Client: Which surface of the target does this binder cover?

Consultant: The target is a DUF3168 domain-containing protein from Paracoccaceae, and the 83-residue helical minibinder covers hydrophobic strands bordered by arginines. All structures and binding outcomes here are computed predictions, not measurements.

Client: The target sequence is: MKAALTALLLSDPDLQAQVGTRVNWSTPPAHAGGFPYLGLTLVSAPVAYTLDGEAEVQRSTVQLDAWAVTAAETEALRWEVRSLLSGFRGVVEGVFFRGAFVIGARDLDGRGLGDLGPLFGVSVDMSIRWSVV

The starting binder is: SRLRNRRIQERLERLGYIDIFEYMWDKGYIDVDEVELALSAYLKVAGSKDAFEKIVELIKDKVDVEKFADVSEKALDEAEAEQ

Backbone model:
């Protein structure tokens, strides 16, 4: 699922115009290599339920952190992520995305990132329902 | 009741849905914004006795409450009726 979500995000021209290829898993903004930056974290991927074994349909909670050097750029990045992913259904890289839904959002503290100057971050939590095709 | 909810969840899973809100979205009863509001509220109140009423209370200022309640009950009845 991680590789498929990355491929989906990088397939969007409006997202690419903002972040280029700066979409990384488990990588903090201090290691981003530039801004705007989109950092991804798998928050939860519960084990498949079973009456008869492993379920085909999976649910993952993914945190997407939009970082930029201005609040306006951070909001533009968050908006594009939401526009691309909210209600997304389709096959990408052998993964069928059944639906992706925003379930929370919050501002991140950009203080303490040292020499980068002030950074503006927004975190978006998504519930992603998917299966392997 | 807990037995009704368990039956509904099992039937949704046989139809390939994780939850009732995904079902309602797929059927066109609610839009993606309504799904997202309901899921966000559900995560705050999951497991409580009056979870549905609490979800409606949390989102009432952002959705048409009568419509949402009506389509939710319709969807629950449909899911309960599935074999």
């Amino acid at each position: 699922m991680k590789a498929a979500l990355t491929a989906l995000l990088l397939s969007d021209p409006d997202l690419q115009a903002q972040v280029g290829t700066r979409v990384n898993w488990s990588t903090p903004p201090a290691h981003a290599g530039g801004f705007p930056y989109l950092g991804l974290t798998l928050v939860s991927a519960p084990v498949a339920y079973t009456l008869d074994g492993e379920a085909e349909v999976q649910r993952s909670t993914v945190q997407l952190d939009a970082w930029a050097v201005t609040a306006a750029e951070t909001e533009a990045l968050r908006w594009e992520v939401r526009s691309l992913l909210s209600g997304f259904r389709g096959v990408v890289e052998g993964v069928f995305f059944r639906g992706a839904f925003v379930i929370g959002a919050r501002d991140l503290d950009g203080r303490g990132l040292g020499d980068l100057g002030p950074l503006f971050g927004v975190s978006v939590d998504m519930s992603i329902r998917w299966s392997v095709v | 009741s807990r037995l009704r909810n368990r039956r509904i969840q099992e039937r949704l899973e046989r139809l390939g849905y994780i939850d009732i809100f995904e079902y309602m979205w797929d059927k066109g009863y609610i839009d993606v914004d309504e799904v997202e509001l309901a899921l966000s509220a559900y995560l705050k109140v999951a497991g409580s006795k009056d979870a549905f009423e609490k979800i409606v209370e949390l989102i009432k200022d952002k959705v048409d409450v009568e419509k949402f309640a009506d389509v939710s009950e319709k969807a629950l009845d449909e899911a309960e009726a599935e074999q």

What is the expected outcome of glutamate in place of the binder's Lys44, which has no steady target contact on helix 3?

Consultant: Binding likely improves, making this the baseline. Glu44 has no steady contact either, though binder Glu22 trades target Arg98 for Arg59 and reaches Phe101. Extra negative charge may suit this arginine-rich surface.

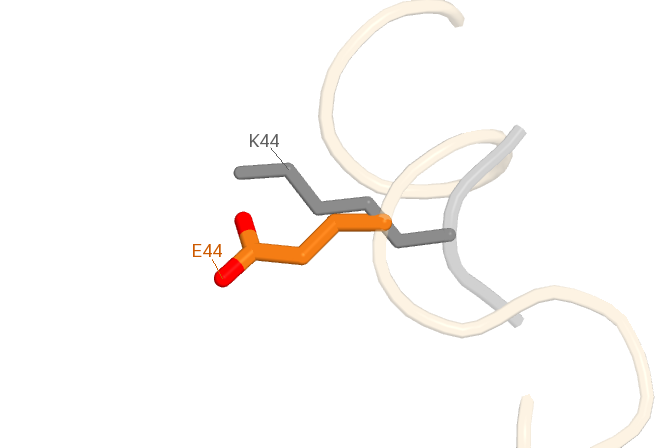
Glutamate in place of Lys44, old side chain gray and new orange, with no target residue (blue in other close-ups) near enough to draw. In every panel, a dashed line is a polar contact in that particular model; the text goes by what most predictions agree on, which may be fewer bonds.

Client: Does binding strengthen with methionines in place of Tyr23 and Trp25, and isoleucine in place of Glu36? Tyr23 has no steady partner, Trp25 lies against target Gly87, Arg89, Gly99 and Phe101, and Glu36 engages Arg82, Ser86, Phe101 and Val102.

Consultant: No, predicted binding gets far weaker, with no reliable pose. Losing Trp25's ring or Glu36's salt bridge and hydrogen bonds could be responsible.

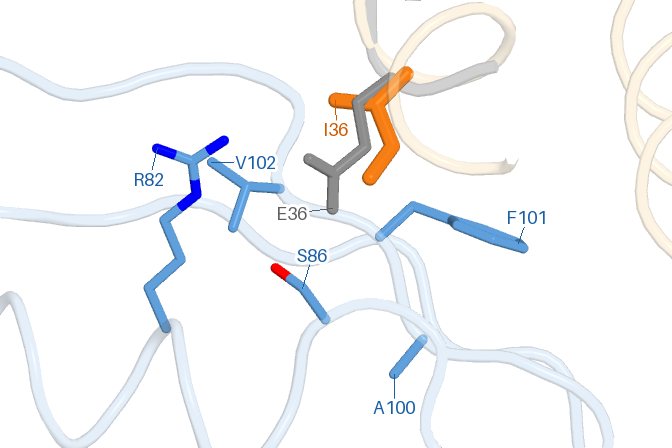
Isoleucine in place of Glu36, overlaid on the earlier pose near target Arg82 and Ser86.

Client: How well does it bind with arginine in place of Glu10 and tryptophans in place of Ile18 and Glu22? Glu10 lacks steady contacts; on helix 2, Ile18 touches target Arg59, while Glu22 meets Arg59, Arg129 and Phe101.

Consultant: Probably far better, and all three substitutions join the baseline. Trp18 contacts target Arg59, Phe101, Ser127 and Arg129. Trp22 meets Phe101 and Arg129 and hydrogen-bonds to Arg98's backbone. Arg10 has no steady partner, so broad rings lying against arginines are a plausible, though unisolated, cause.

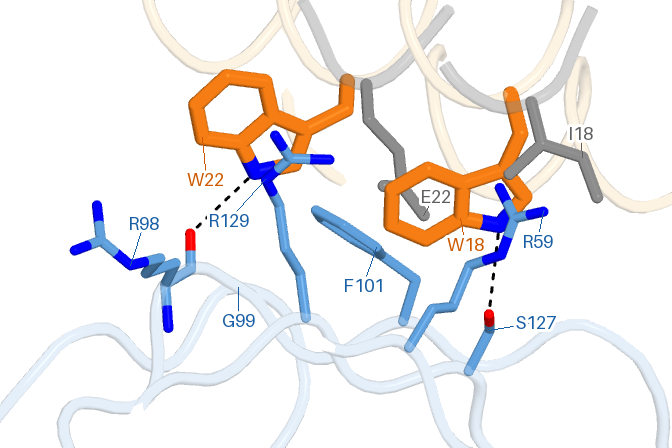
Tryptophans in place of Ile18 and Glu22, near target Arg59, Phe101 and Arg129.

Client: Might phenylalanine in place of Val32, which nestles against target Ser86, Gly87 and Phe101 from helix 3, bind more poorly?

Consultant: Yes, far poorer binding is expected, without a dependable pose. The ring probably needs more room than this spot offers.

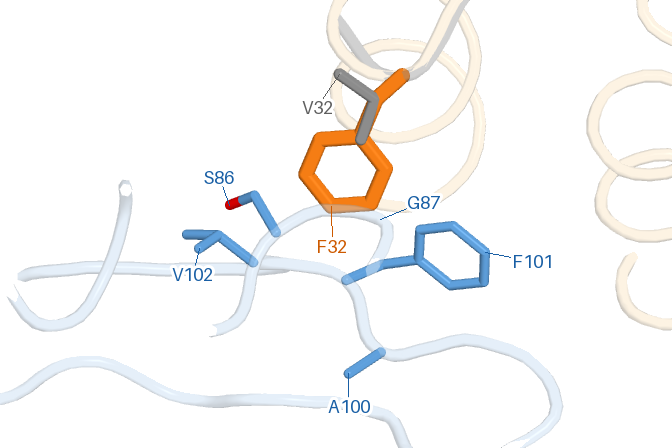
Phenylalanine in place of Val32, overlaid on the earlier pose near target Gly87 and Phe101.

Client: Say we put isoleucine in place of Trp18, glutamate in place of Trp22 and alanine in place of Ser40. The rings cover target Arg59, Phe101 and Arg129; the serine hydrogen-bonds to Ile103's backbone. Gain, loss or no real change?

Consultant: A predicted loss. Ile18 touches only target Arg59, Glu22 regains its salt bridges, and Ala40 meets Ile103 without the hydrogen bond. The restored charges apparently cannot make up the difference.

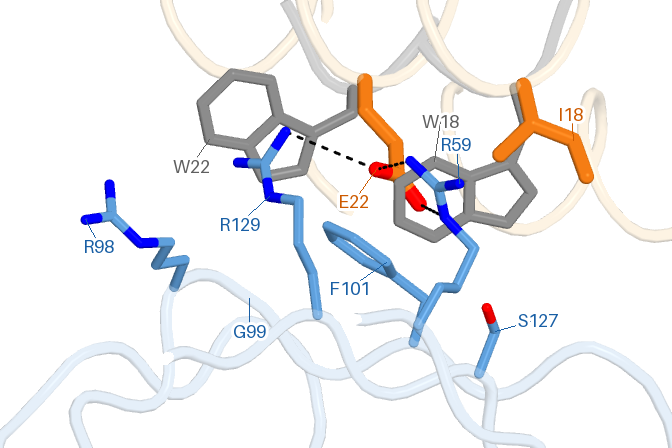
Isoleucine and glutamate in place of Trp18 and Trp22, near target Arg59 and Arg129.

Client: What is expected from tyrosines in place of Trp22 and Asp26, with tryptophan in place of Glu36? Their target partners include Arg129, Arg89 and Arg82, respectively.

Consultant: Binding is likely much impaired, and the pose is uncertain. Removing two salt bridges while adding bulk may explain it.

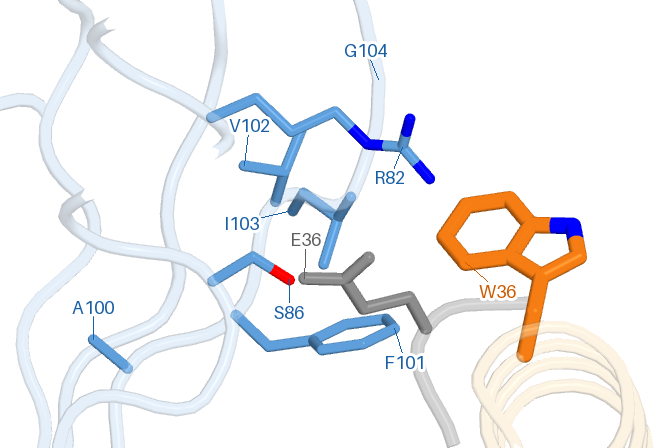
Tryptophan in place of Glu36, near target Arg82, Ser86 and Val102.

Client: Does the hold strengthen with lysine in place of Asp19 and phenylalanine in place of Val32? Asp19 pairs with target Arg129, and Val32 touches Ser86, Gly87 and Phe101.

Consultant: No, modelled binding gets far weaker, with no trustworthy placement. Phenylalanine alone already does that, so lysine's effect is unknown.

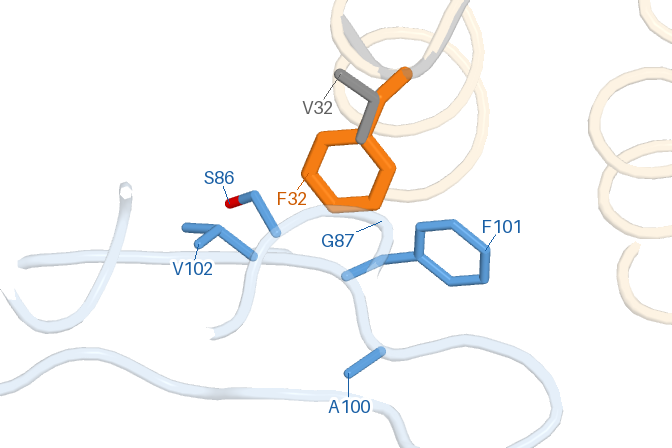
Phenylalanine in place of Val32, superimposed on the earlier pose beside target Ser86 and Gly87.

Client: How well does it bind with asparagine in place of Asp26, which pairs with target Arg89?

Consultant: Probably far less well, and no clear pose emerges. Asparagine is similar in size but neutral, suggesting that the charge matters.

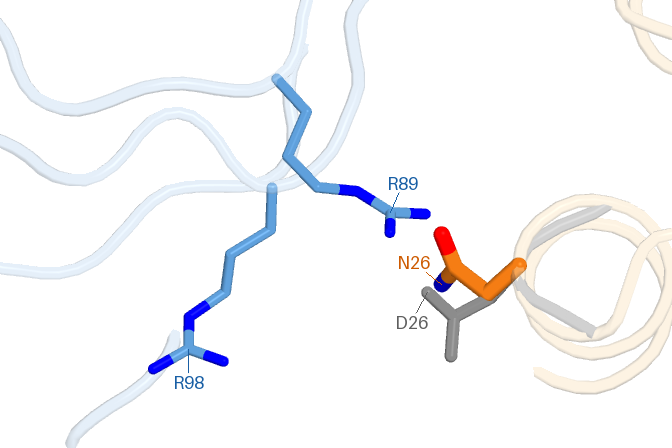
Asparagine in place of Asp26, overlaid on the earlier pose near target Arg89 and Arg98.

Client: Might histidine in place of Val32, beside target Gly87, and valine in place of Ser40, bonded to target Ile103's backbone, bind more poorly?

Consultant: Yes, far poorer binding is expected, with the pose unresolved. Histidine may crowd the target's loop, and valine lacks serine's hydroxyl; this step cannot separate them.

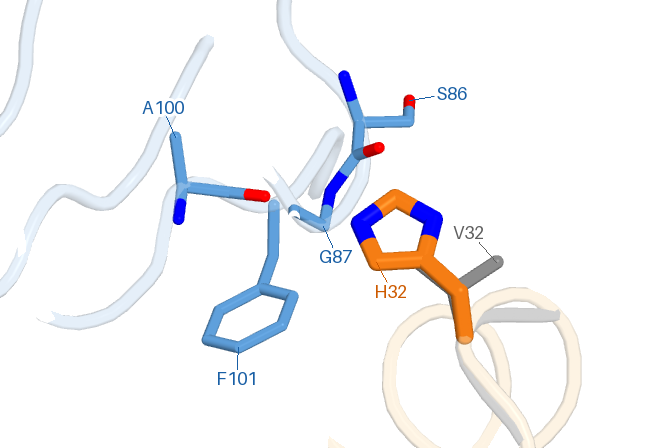
Histidine in place of Val32, overlaid on the earlier pose near target Ser86 and Gly87.

Client: Say we put leucine in place of Trp18 and glutamate in place of Trp22, the rings over target Arg59, Phe101 and Arg129. Gain, loss or no real change?

Consultant: A computed loss. Leu18 reaches only target Arg59, while Glu22 pairs with Arg59 and Arg129. Binder Ser40 is retained, so this step supports the tryptophans as a pair, probably for their broader packing.

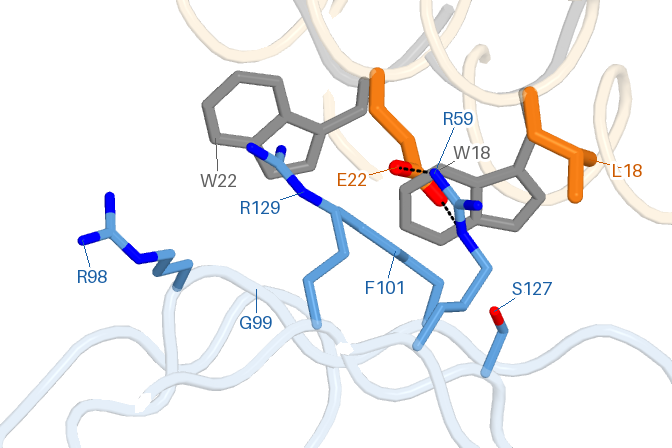
Leucine and glutamate in place of Trp18 and Trp22, near target Arg59 and Arg129.

Client: What is expected from methionine in place of Leu39 and alanine in place of Leu43? Both helix 3 leucines touch target Ile103, and Leu39 also meets Phe101.

Consultant: Binding likely improves, and both enter the baseline. Met39 keeps those contacts, while Ala43 only grazes Ile103. Binder Trp18 trades target Phe101 and Ser127 for Ile103, and binder Ser40 adds a hydrogen bond to Val102's backbone. A flexible chain and a smaller neighbor may let the helix settle more snugly.

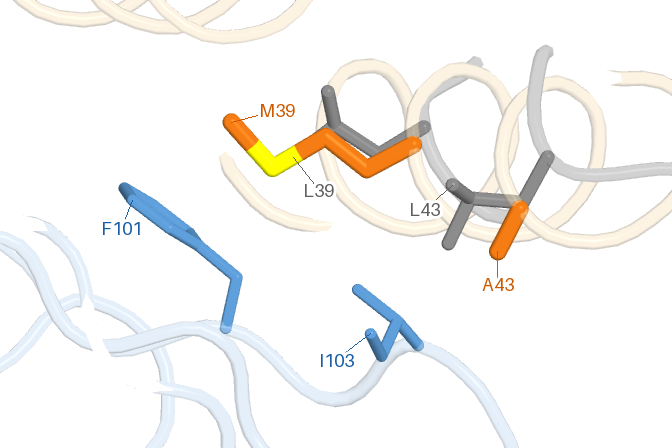
Methionine and alanine in place of Leu39 and Leu43, near target Phe101 and Ile103.

Client: Does binding strengthen with alanine in place of Val35, which touches target Phe101, and lysine in place of Glu36, which pairs with target Arg82?

Consultant: No, it is predicted to weaken sharply, leaving no credible pose. Lysine may repel Arg82, and alanine may leave Phe101 less covered.

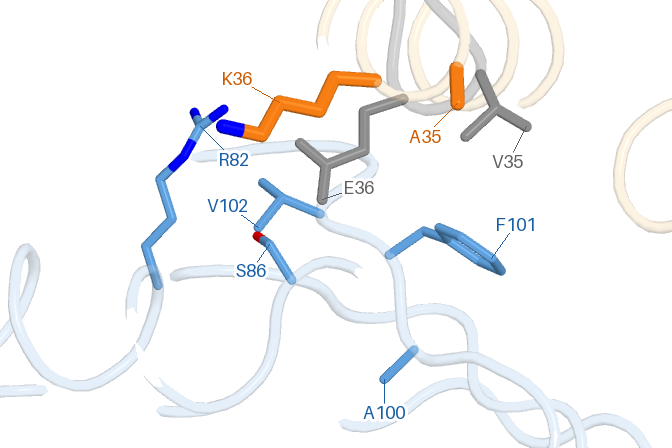
Alanine and lysine in place of Val35 and Glu36, overlaid on the earlier pose near target Arg82 and Phe101.

Client: How well does it bind with methionine in place of Val32, alanine in place of Asp33 and leucine in place of Ala43? Val32 meets target Ser86 and Phe101, Asp33 pairs with Arg82, and Ala43 brushes Ile103.

Consultant: Probably far less well, with uncertain placement. Crowding or the lost salt bridge could contribute, but no substitution is isolated.

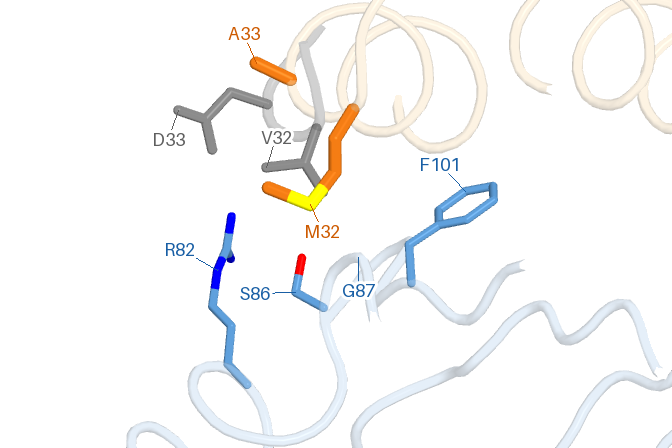
Methionine and alanine in place of Val32 and Asp33, near target Arg82 and Ser86.

Client: Might serine in place of Val32, histidine in place of Glu36 and valine in place of Met39 bind more poorly? All three current residues touch target Phe101.

Consultant: Yes, far poorer binding is expected, without a settled pose. Thinner packing and a missing partner for target Arg82 are plausible causes.

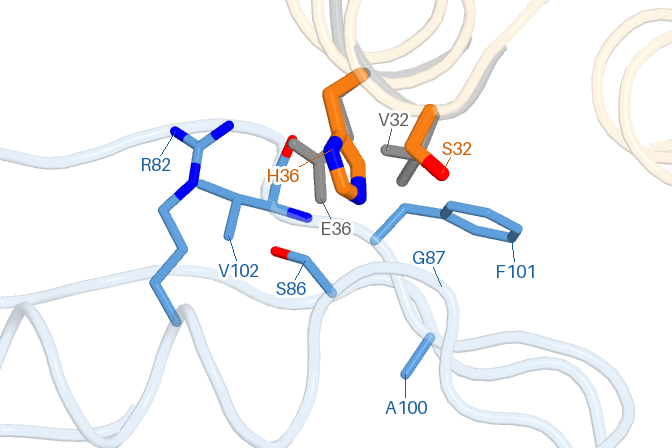
Serine and histidine in place of Val32 and Glu36, overlaid on the earlier pose near target Arg82 and Phe101.

Client: Say we put isoleucine in place of Met39, which rests on target Phe101 and Ile103. Gain, loss or no real change?

Consultant: A large predicted loss. Ile39 touches the same residues, so the contacts do not explain it. Branching next to the backbone may suit this helix position poorly.

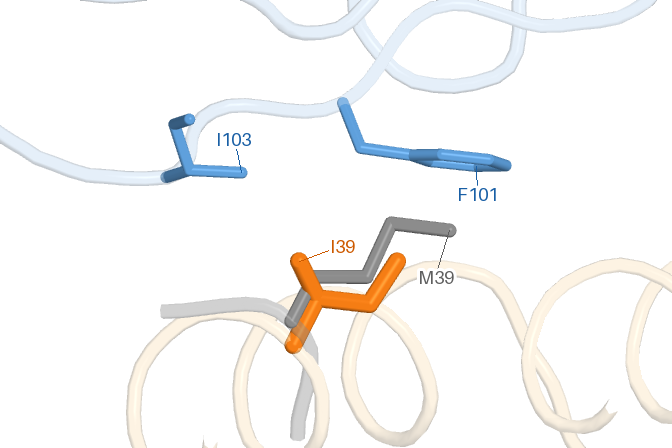
Isoleucine in place of Met39, near target Phe101 and Ile103.

Client: What is expected from glutamine in place of Asp19, which pairs with target Arg129, and tyrosine in place of Ala43, which skims target Ile103?

Consultant: Binding is likely comparable, so the baseline stays. Gln19 hardly reaches Arg129, while Tyr43 contacts target Thr61 and Ile103 and hydrogen-bonds to Asp125. These effects may cancel, or both may be small.

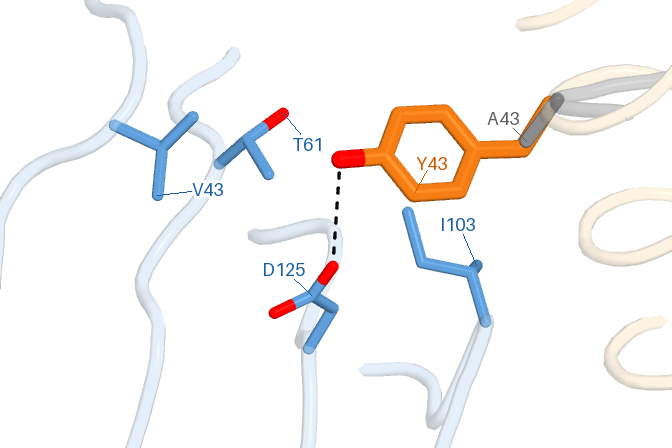
Tyrosine in place of binder Ala43, near target Val43, Thr61, Ile103 and Asp125.

Client: Which design comes out best overall?

Consultant: The one carrying Arg10, Trp18, Trp22, Met39, Ala43 and Glu44, predicted to bind far better than the start, with a confidently modelled interface: SRLRNRRIQRRLERLGYWDIFWYMWDKGYIDVDEVELAMSAYAEVAGSKDAFEKIVELIKDKVDVEKFADVSEKALDEAEAEQ

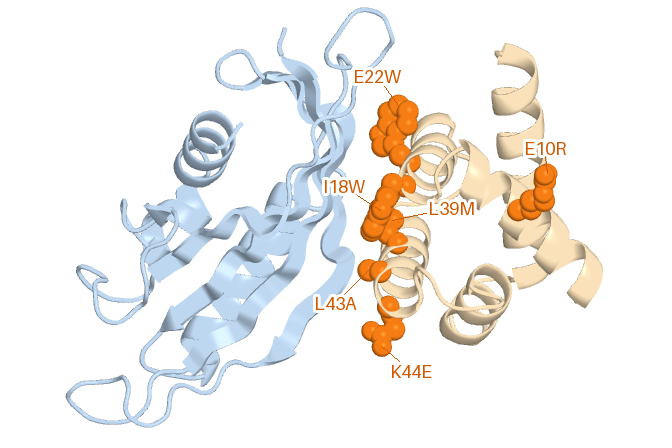
The final complex, target pale blue and binder pale orange, with side chains that differ from the start as orange spheres.

Client: What does this target want from a binder?

Consultant: The predictions favor hydrophobic cover around its Phe101 and Ile103: binder tryptophans at 18, 22 and 25, compact valines at 32 and 35, and methionine at 39, alongside Ser40 bonding to the target's backbone. They also favor binder Asp26 facing target Arg89, and Asp33 and Glu36 facing Arg82. Of these positions, only 26, 32 and 39 are probed singly; 19 and 43 appear more tolerant. The predictions argue against neutralizing 26, adding bulk at 32, branching near the backbone at 39, or giving up the tryptophan pair at 18 and 22.